# Side-chain requirements of a nanobody designed against RlmB

The target was the bacterial 23S rRNA (guanosine(2251)-2'-O)-methyltransferase RlmB, with the sequence: MKNEQTLVFGINPVREKLKASSHDVLEILIADRPEGPALRSIDVEAKRLGLRVTYVSPDLLSRLTGGGKHQGVLAKVEAYVHLAFTELVRRLSVSSGSDWLLILDGLTDPRNFGALLRSAEAVGVQHVVIPKNRSVGVTPTVVKASAGAVHHLNIYRATNLRRAIVTLKERGFWMVGLDAQAEATIHEVEYPERLGIVLGSEGKGVRPIILRECDYLVSIPMLGKIASLNVAVAGAVFLYELLRQRRTIDKTGAKR

The starting design was a 123-residue nanobody (VHH), with the sequence: EVQLLESGGGEVQPGGSLRLSCAASGFTFSKHAMSWYRQAPGKQREWVSTISKGGKTNYAESVKGRFTISRDNAKNTLYLQMSSLRAEDTAVYYCATLGDTDPDEDNRIRGYWGQGTLVTVKP

Folding the sequences together gives this model.
């Protein structure tokens, strides 16, 4: 199959793309008479990297992005290349220390996916596993929603998510699943160093067959009348509790 | 009331061997993957090896070819045979059970750790 172009647009997504990798960037489009230091910085950096830079009308940028918020800049990129799950297994075989893996069961909304990737990158997650089918992949909307964080992450596609989780557990990873019905809260579990963080879809959560593979099931405390949080918000809350615990351990020297 | 009790640690010369044991109770041992972890002084705990309920084994690269994980389901016991020991293998070794991987398990087991057994490889 012939690869299609992917469009990366917006100041932060384009900046982060250029920082992560410029080799698959085909062209940078910048609004006529770039305004402000951010656009001039991208212009200078793109030229320093030897990239083709084309100055275009803002109307053309709006058409190319389908009305998306381009902020005066767009990069044409070869389509984002997802990795096979077997590549994650290979990379993990040379490491026995701490690592956090984000595992998404059936997330389909690109805005939720992008926001969640942003939070994951912010707390130091490097690896994200998604199902090959019935899951959102990396699209221009996802890149924008992640503020370019997606370019600092490795995203792996698994044909059978349950089997992928079993494979990771066989390599010393413990699995924690977010489940609104769980008796323990996110604050009541002491999380191991090699950890898979399992999040589900907004409407259905994590499938029961995947929950059965989890070593911990945890909920976010809910004191009001609303039954659940948006999945990206829930993920961020969860990810930052994990970061809090790791920082507490680091300060005491225990378990480092 | 899951219990994991490690034994078999001690002092050994470089190149020597030790066999660690972990006696398990309070759950259906044969239906769970079991692991060894270790923690050297001042270091983060690291994964050593895992054996699945079906007997499939995986090892950290640092111990491959020197350590052998095994299990005896009749005795509810996990083993780690360590050979060609090096100074960097000095650590407290922990037995651990992983969560339920069989949908027919009657209890949801959280991850559990043993108390650990000290292995010292003399310089």

The site comprised target strand residues W174, R194 and Y216, the helical stretch K169 to R171, and neighbouring loops. Binder framework residue Y37 hydrogen-bonded to target W174 and the G172 backbone, while binder W47 paired its backbone with that of target S96. Binder A96, L98 and W113 packed against target W174, and K56 in the binder's CDR2 formed a salt bridge with target E170.

Every structure and binding effect described here was predicted by computation rather than measured. Numbering is sequential along each chain and follows no antibody scheme. Each mutant was made from, and compared with, the best design so far.

## 1. D100P, T101V and G111E

For D100P, T101V and G111E together, predicted binding to the target was much lower. In the binder's CDR3, D100 had grazed target R212, T101 target R212 and E213, and G111 target W174 and Y216. The mutant could not be placed reliably on the target, and the loss could not be assigned to any one mutation.

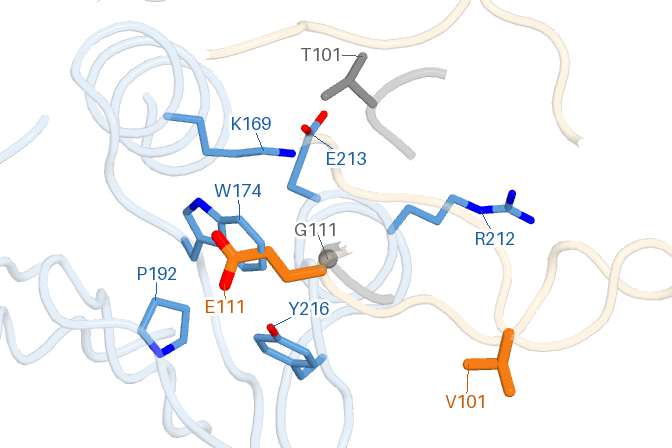
G111E and T101V are overlaid on the earlier pose near target W174, R212, E213 and Y216, with old side chains gray, new ones orange and target residues blue. The close-ups each come from a single predicted structure, whose polar contacts are dashed; a bond that most other predictions lack is treated as absent in the text.

## 2. T101P

As far as predicted binding went, T101P was strongly detrimental. The threonine had made only marginal contact with target R212 and E213, yet the mutant had no dependable pose. Proline restricts the backbone and removes its amide hydrogen, so it may have distorted CDR3.

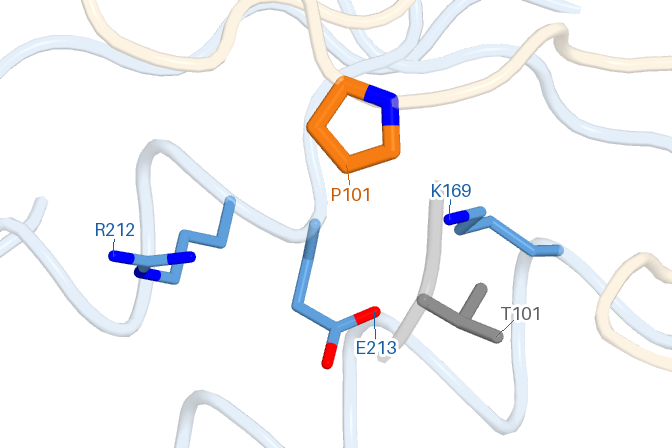
T101P is overlaid on the earlier pose near target K169, R212 and E213.

## 3. K56I

With K56I, the direction of predicted binding was sharply downward. The lysine had formed a salt bridge with target E170, and no credible complex emerged with isoleucine. A shorter, uncharged side chain cannot pair with a carboxylate, which suggested that the positive charge mattered.

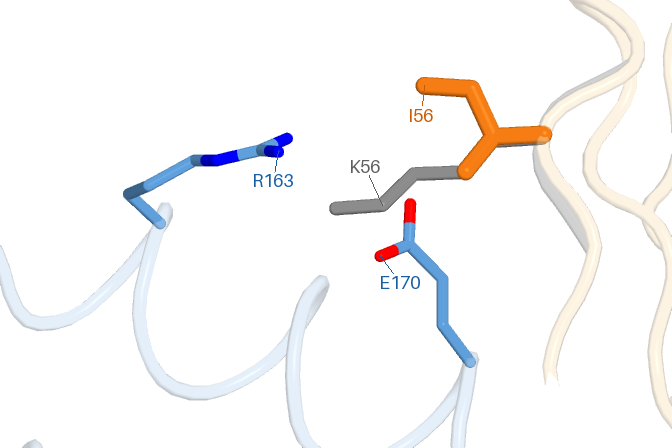
K56I is overlaid on the earlier pose near target R163 and E170.

## 4. S52Y

The S52Y mutant was assessed next, and its modelled binding was far weaker than that of the starting design. This small CDR2 serine had just reached target E170, whereas the mutant found no convincing pose. An aromatic ring was perhaps too bulky to sit against the target helix in the original orientation.

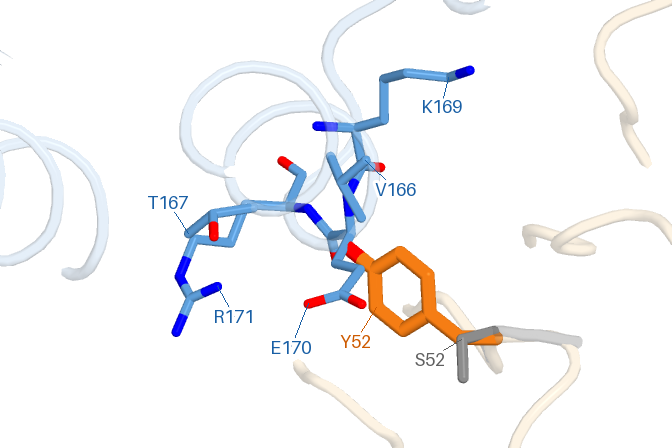
S52Y is overlaid on the earlier pose near target K169, E170 and R171.

## 5. G99D

G99D was predicted to weaken binding. The CDR3 glycine had lightly touched target D215, and the mutant's placement was uncertain. The new carboxylate may have been repelled by that aspartate, or the loop may have needed the backbone freedom of glycine.

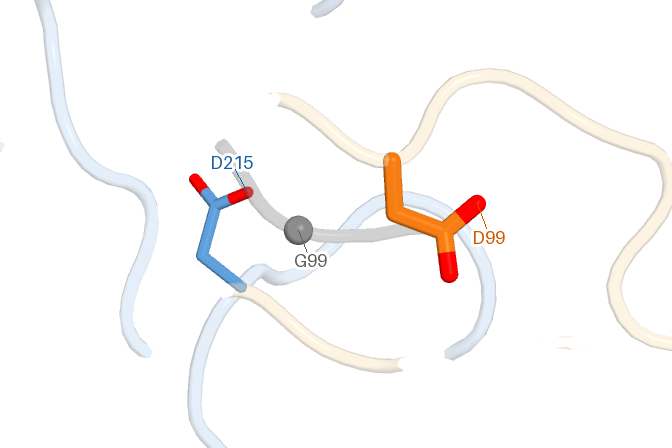
G99D is shown with target D215.

## 6. D100T, R108N and G111T

The affinity of the D100T, R108N and G111T mutant was estimated to be far lower than that of the starting design. The original contacts were all slight: binder D100 with target R212, R108 with target D215 and Y216, and G111 with target W174 and Y216. No reliable pose remained, and the three effects could not be separated.

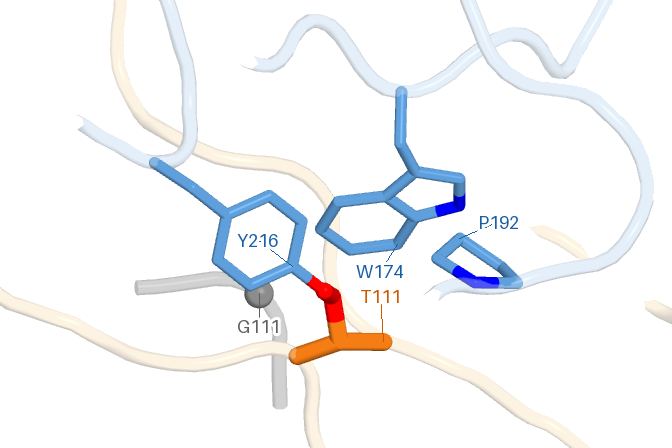
G111T is shown with target W174, P192 and Y216.

## 7. S52Y, T101E and G111L

For S52Y, T101E and G111L together, predicted binding was about steady, but the pose was different. Binder position 52 left target E170 to graze R63, and position 101 left target R212 and E213 to pack against P140. Position 111 exchanged target W174 and Y216 for a backbone hydrogen bond with Q5. The result therefore did not show that the original site tolerated these side chains, and the starting design was retained.

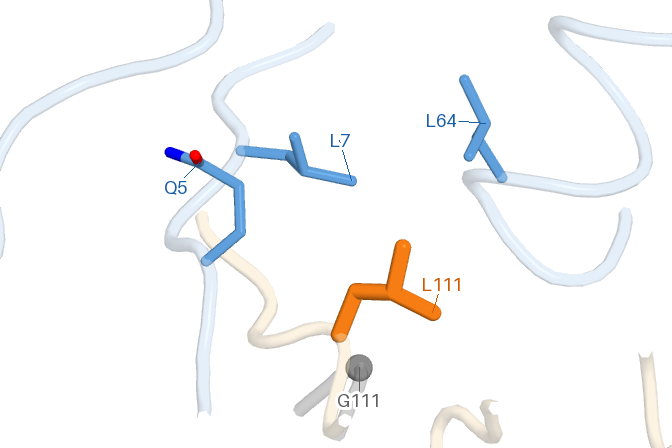
G111L is shown near target Q5, L7 and L64, with the old binder overlaid on the new pose.

## 8. S52T, T101Q and P103V

In terms of predicted binding, the combination of S52T, T101Q and P103V was highly beneficial. Binder T52 packed against target E170, which serine had only brushed. Q101 lost the threonine's faint contacts with target R212 and E213, and position 103 had no persistent contact before or after.

As the pose shifted, binder Y37 gained packing against target R194, T50 a hydrogen bond to the target G172 backbone, and E61 a backbone pairing with target S93. The added methyl group of T52 may have improved the fit, although its effect was not isolated. All three mutations were carried forward in the best design so far.

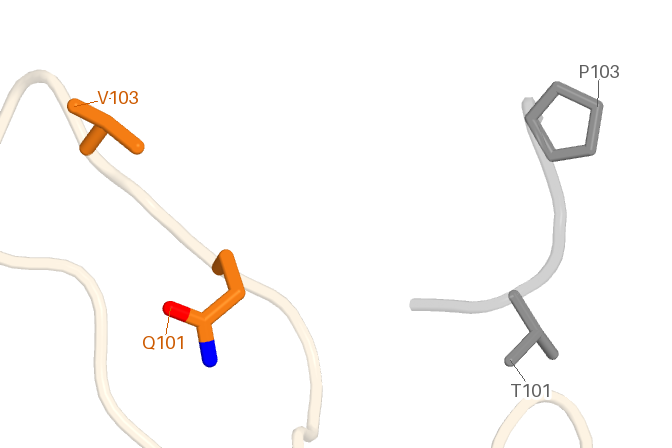
T101Q and P103V are shown with the old binder overlaid on the new pose and no target residue near enough to draw.

## 9. R108N

R108N sent predicted binding steeply downward. In the shifted pose, this CDR3 arginine had formed a salt bridge with target E190 and a hydrogen bond to the target H187 backbone. The mutant could not be positioned with confidence, plausibly because asparagine lacked both the charge and the reach to engage that acidic loop.

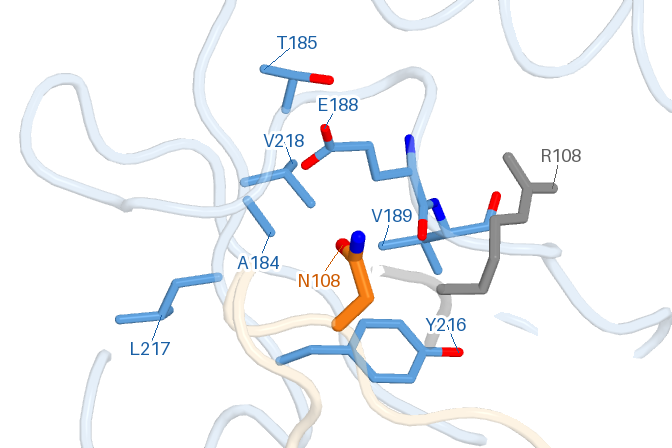
R108N is overlaid on the earlier pose near target E188, V189 and Y216.

## 10. Q101T

When the reversion Q101T was assessed, its computed binding was weaker than that of the best design so far. Threonine packed against target E213, whereas glutamine had had no lasting contact. However, binder Y37 lost its packing against target R194, and T50 its hydrogen bond to target G172. Glutamine thus appeared to help indirectly, perhaps through the seating of the whole binder, and it was kept.

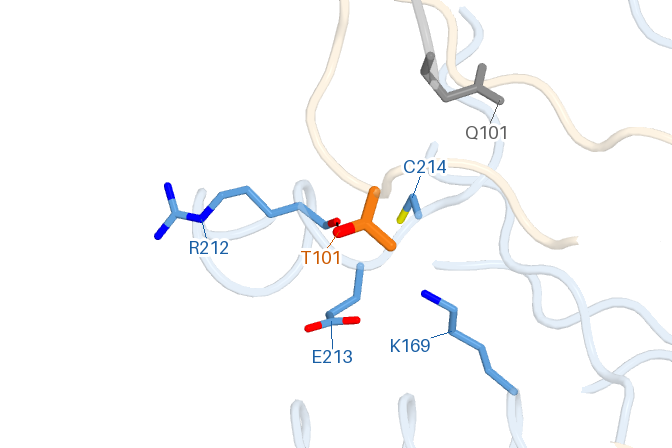
Q101T is shown near target R212, E213 and C214, with the old binder overlaid on the new pose.

## 11. L98P

L98P improved predicted binding and was carried forward. Like leucine, the CDR3 proline packed against target W174 and D215, but the pose shifted. Binder Y37 exchanged its contacts with target G172 and R194 for packing against P192, and binder T50 stopped packing against target E170. Binder Q44 came against target E193, and R45 formed a salt bridge with target E190. Proline may have stiffened the loop while preserving a nonpolar surface for the target's indole ring.

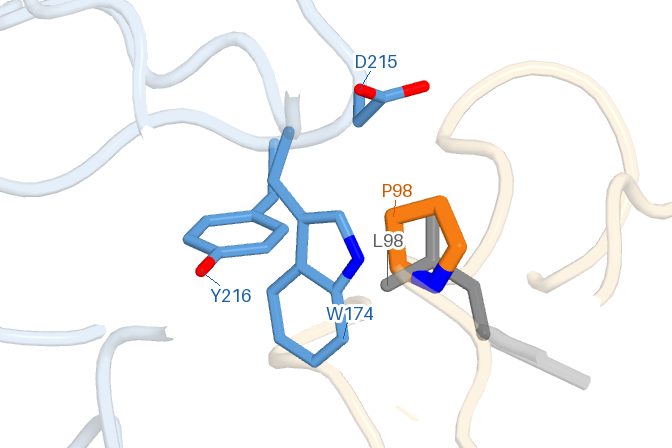
L98P is shown with target W174, D215 and Y216.

## 12. G111L

The G111L mutant's affinity was estimated to be far below that of the best design so far. Glycine had lain just within reach of target W174 and Y216, and leucine gave no trustworthy pose. There was probably little room for a side chain beside these rings. Consistent with this, leucine had been tolerated in mutant 7 only with the binder docked elsewhere.

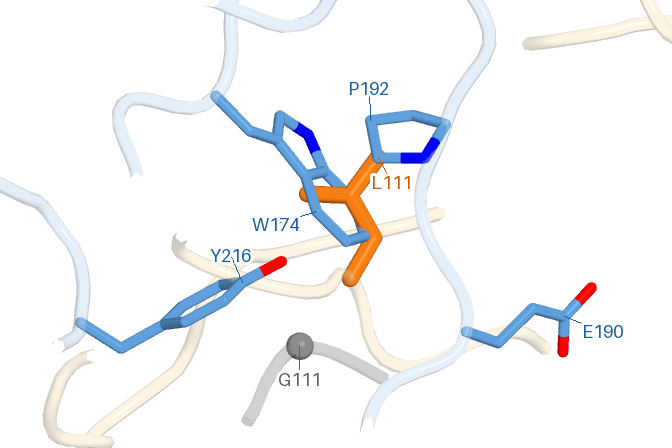
G111L is overlaid on the earlier pose near target W174, E190, P192 and Y216.

## 13. D102Q

For D102Q, predicted binding was higher, and the mutation was kept. The CDR3 aspartate had skimmed target R212, while glutamine made no stable contact. In another shift of pose, binder Y37 gained hydrogen bonds to target W174 and the G172 backbone, and binder E46 hydrogen-bonded to target S96. The contacts that binder Y37, Q44 and R45 had gained in mutant 11 were lost. Removing the negative charge may have altered the loop's conformation, but local contacts did not explain the gain.

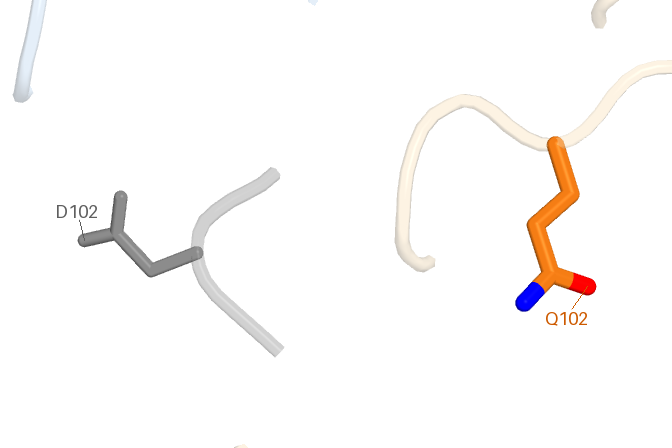
D102Q is shown with the old binder overlaid on the new pose and no target residue near enough to draw.

## 14. A96V

As far as modelled binding went, A96V was detrimental. Both side chains packed against target W174 from the base of CDR3, but the pose moved with valine. Binder Y37 lost its hydrogen bond to target W174, and W47 its backbone hydrogen bonding to target S96. New contacts of binder Y37 with target P192 and R194, and of R45 with target E190, evidently did not compensate. The branched side chain may have nudged the framework out of position.

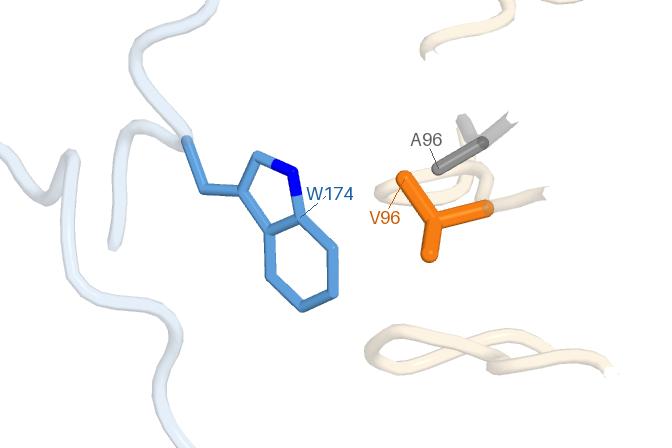
A96V is shown with target W174.

## 15. I109V

With I109V, predicted binding showed no clear movement in either direction. Both residues paired their backbone with target E188 and E190 and packed against target V189 and Y216, so isoleucine's extra carbon seemed dispensable. Binder R108 also regained its hydrogen bond to the target H187 backbone. The mutation was not adopted.

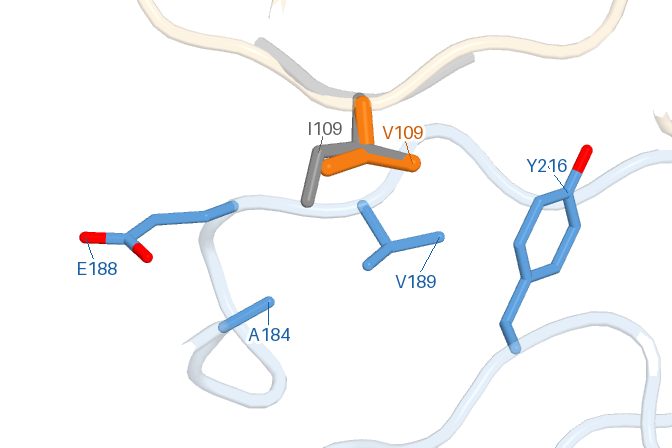
I109V is shown with target A184, E188, V189 and Y216.

## 16. K56R

On assessment of K56R, computed binding was on par with that of the best design so far. Arginine preserved the salt bridge with target E170, though not lysine's packing against it, and binder E46 gained packing against target S96. Set beside K56I, this suggested that a long, positive side chain was the main requirement. Lysine was retained.

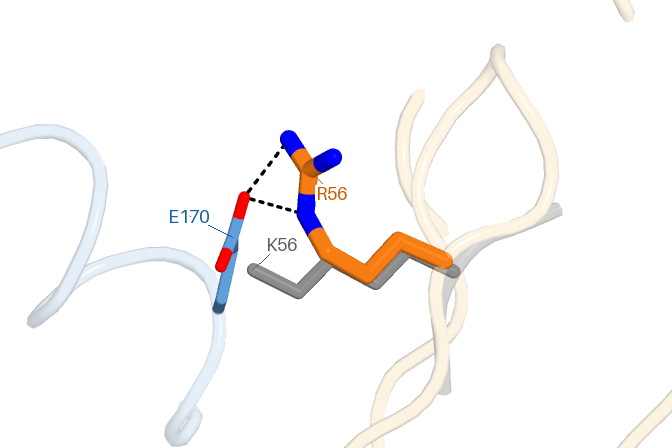
K56R is shown with target E170.

## 17. R110S

R110S had no appreciable effect on predicted binding. Serine still packed against target E190 but could not maintain arginine's salt bridge. That ion pair apparently contributed little, as can happen when the cost of removing water offsets the attraction between charges. The mutation was not carried forward.

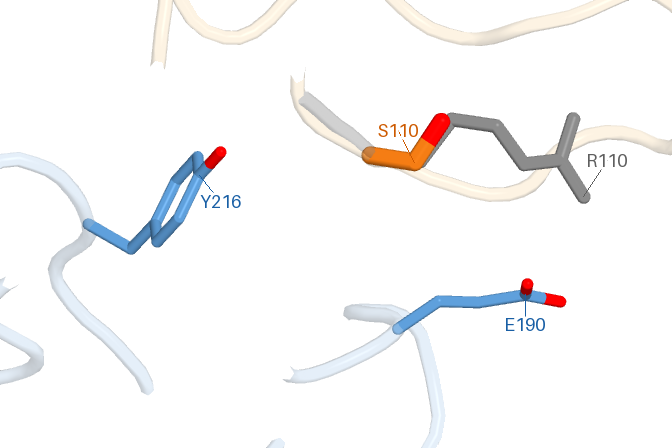
R110S is shown with target E190 and Y216.

## The final design and the preferences of the site

The best design overall was mutant 13, which carried S52T, L98P, T101Q, D102Q and P103V and was predicted to bind far better than the start, with a confidently modelled interface. Its sequence was: EVQLLESGGGEVQPGGSLRLSCAASGFTFSKHAMSWYRQAPGKQREWVSTITKGGKTNYAESVKGRFTISRDNAKNTLYLQMSSLRAEDTAVYYCATPGDQQVDEDNRIRGYWGQGTLVTVKP

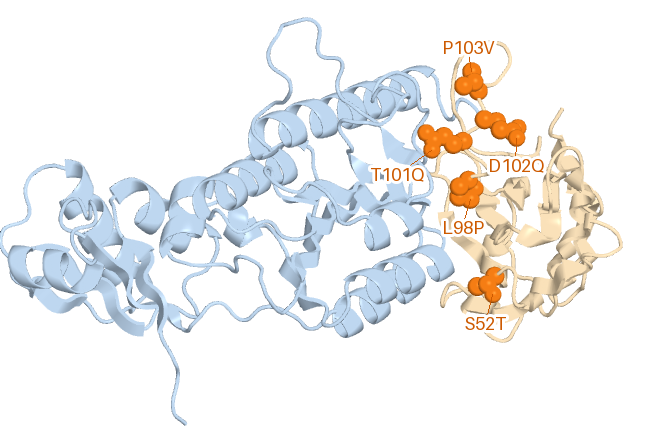
The final complex is shown with the target pale blue, the binder pale orange and side chains that differ from the start as orange spheres.

The predictions favored compact nonpolar residues against target W174, with alanine preferred to valine at binder position 96 and proline to leucine at 98. The binder's framework aromatics, never varied, also carried the interface: Y37 and W113 engaged target W174, and W47 engaged target S96, R171, G172 and R194. Opposite target E170, the predictions favored lysine or arginine at binder position 56, accompanied in the best design by a small threonine at 52.

Along the target loop from E188 to E190, they favored arginine over asparagine at binder position 108 and accepted isoleucine or valine at 109, while 110 needed no charge. Glutamine was preferred at binder positions 101 and 102, the former finally packing against target Y216 and hydrogen-bonding to the L217 backbone. At this site, the predictions argued against removing the binder's positive charge at 56 or 108, and against tyrosine at 52, aspartate at 99, proline at 101 or a bulky replacement for G111.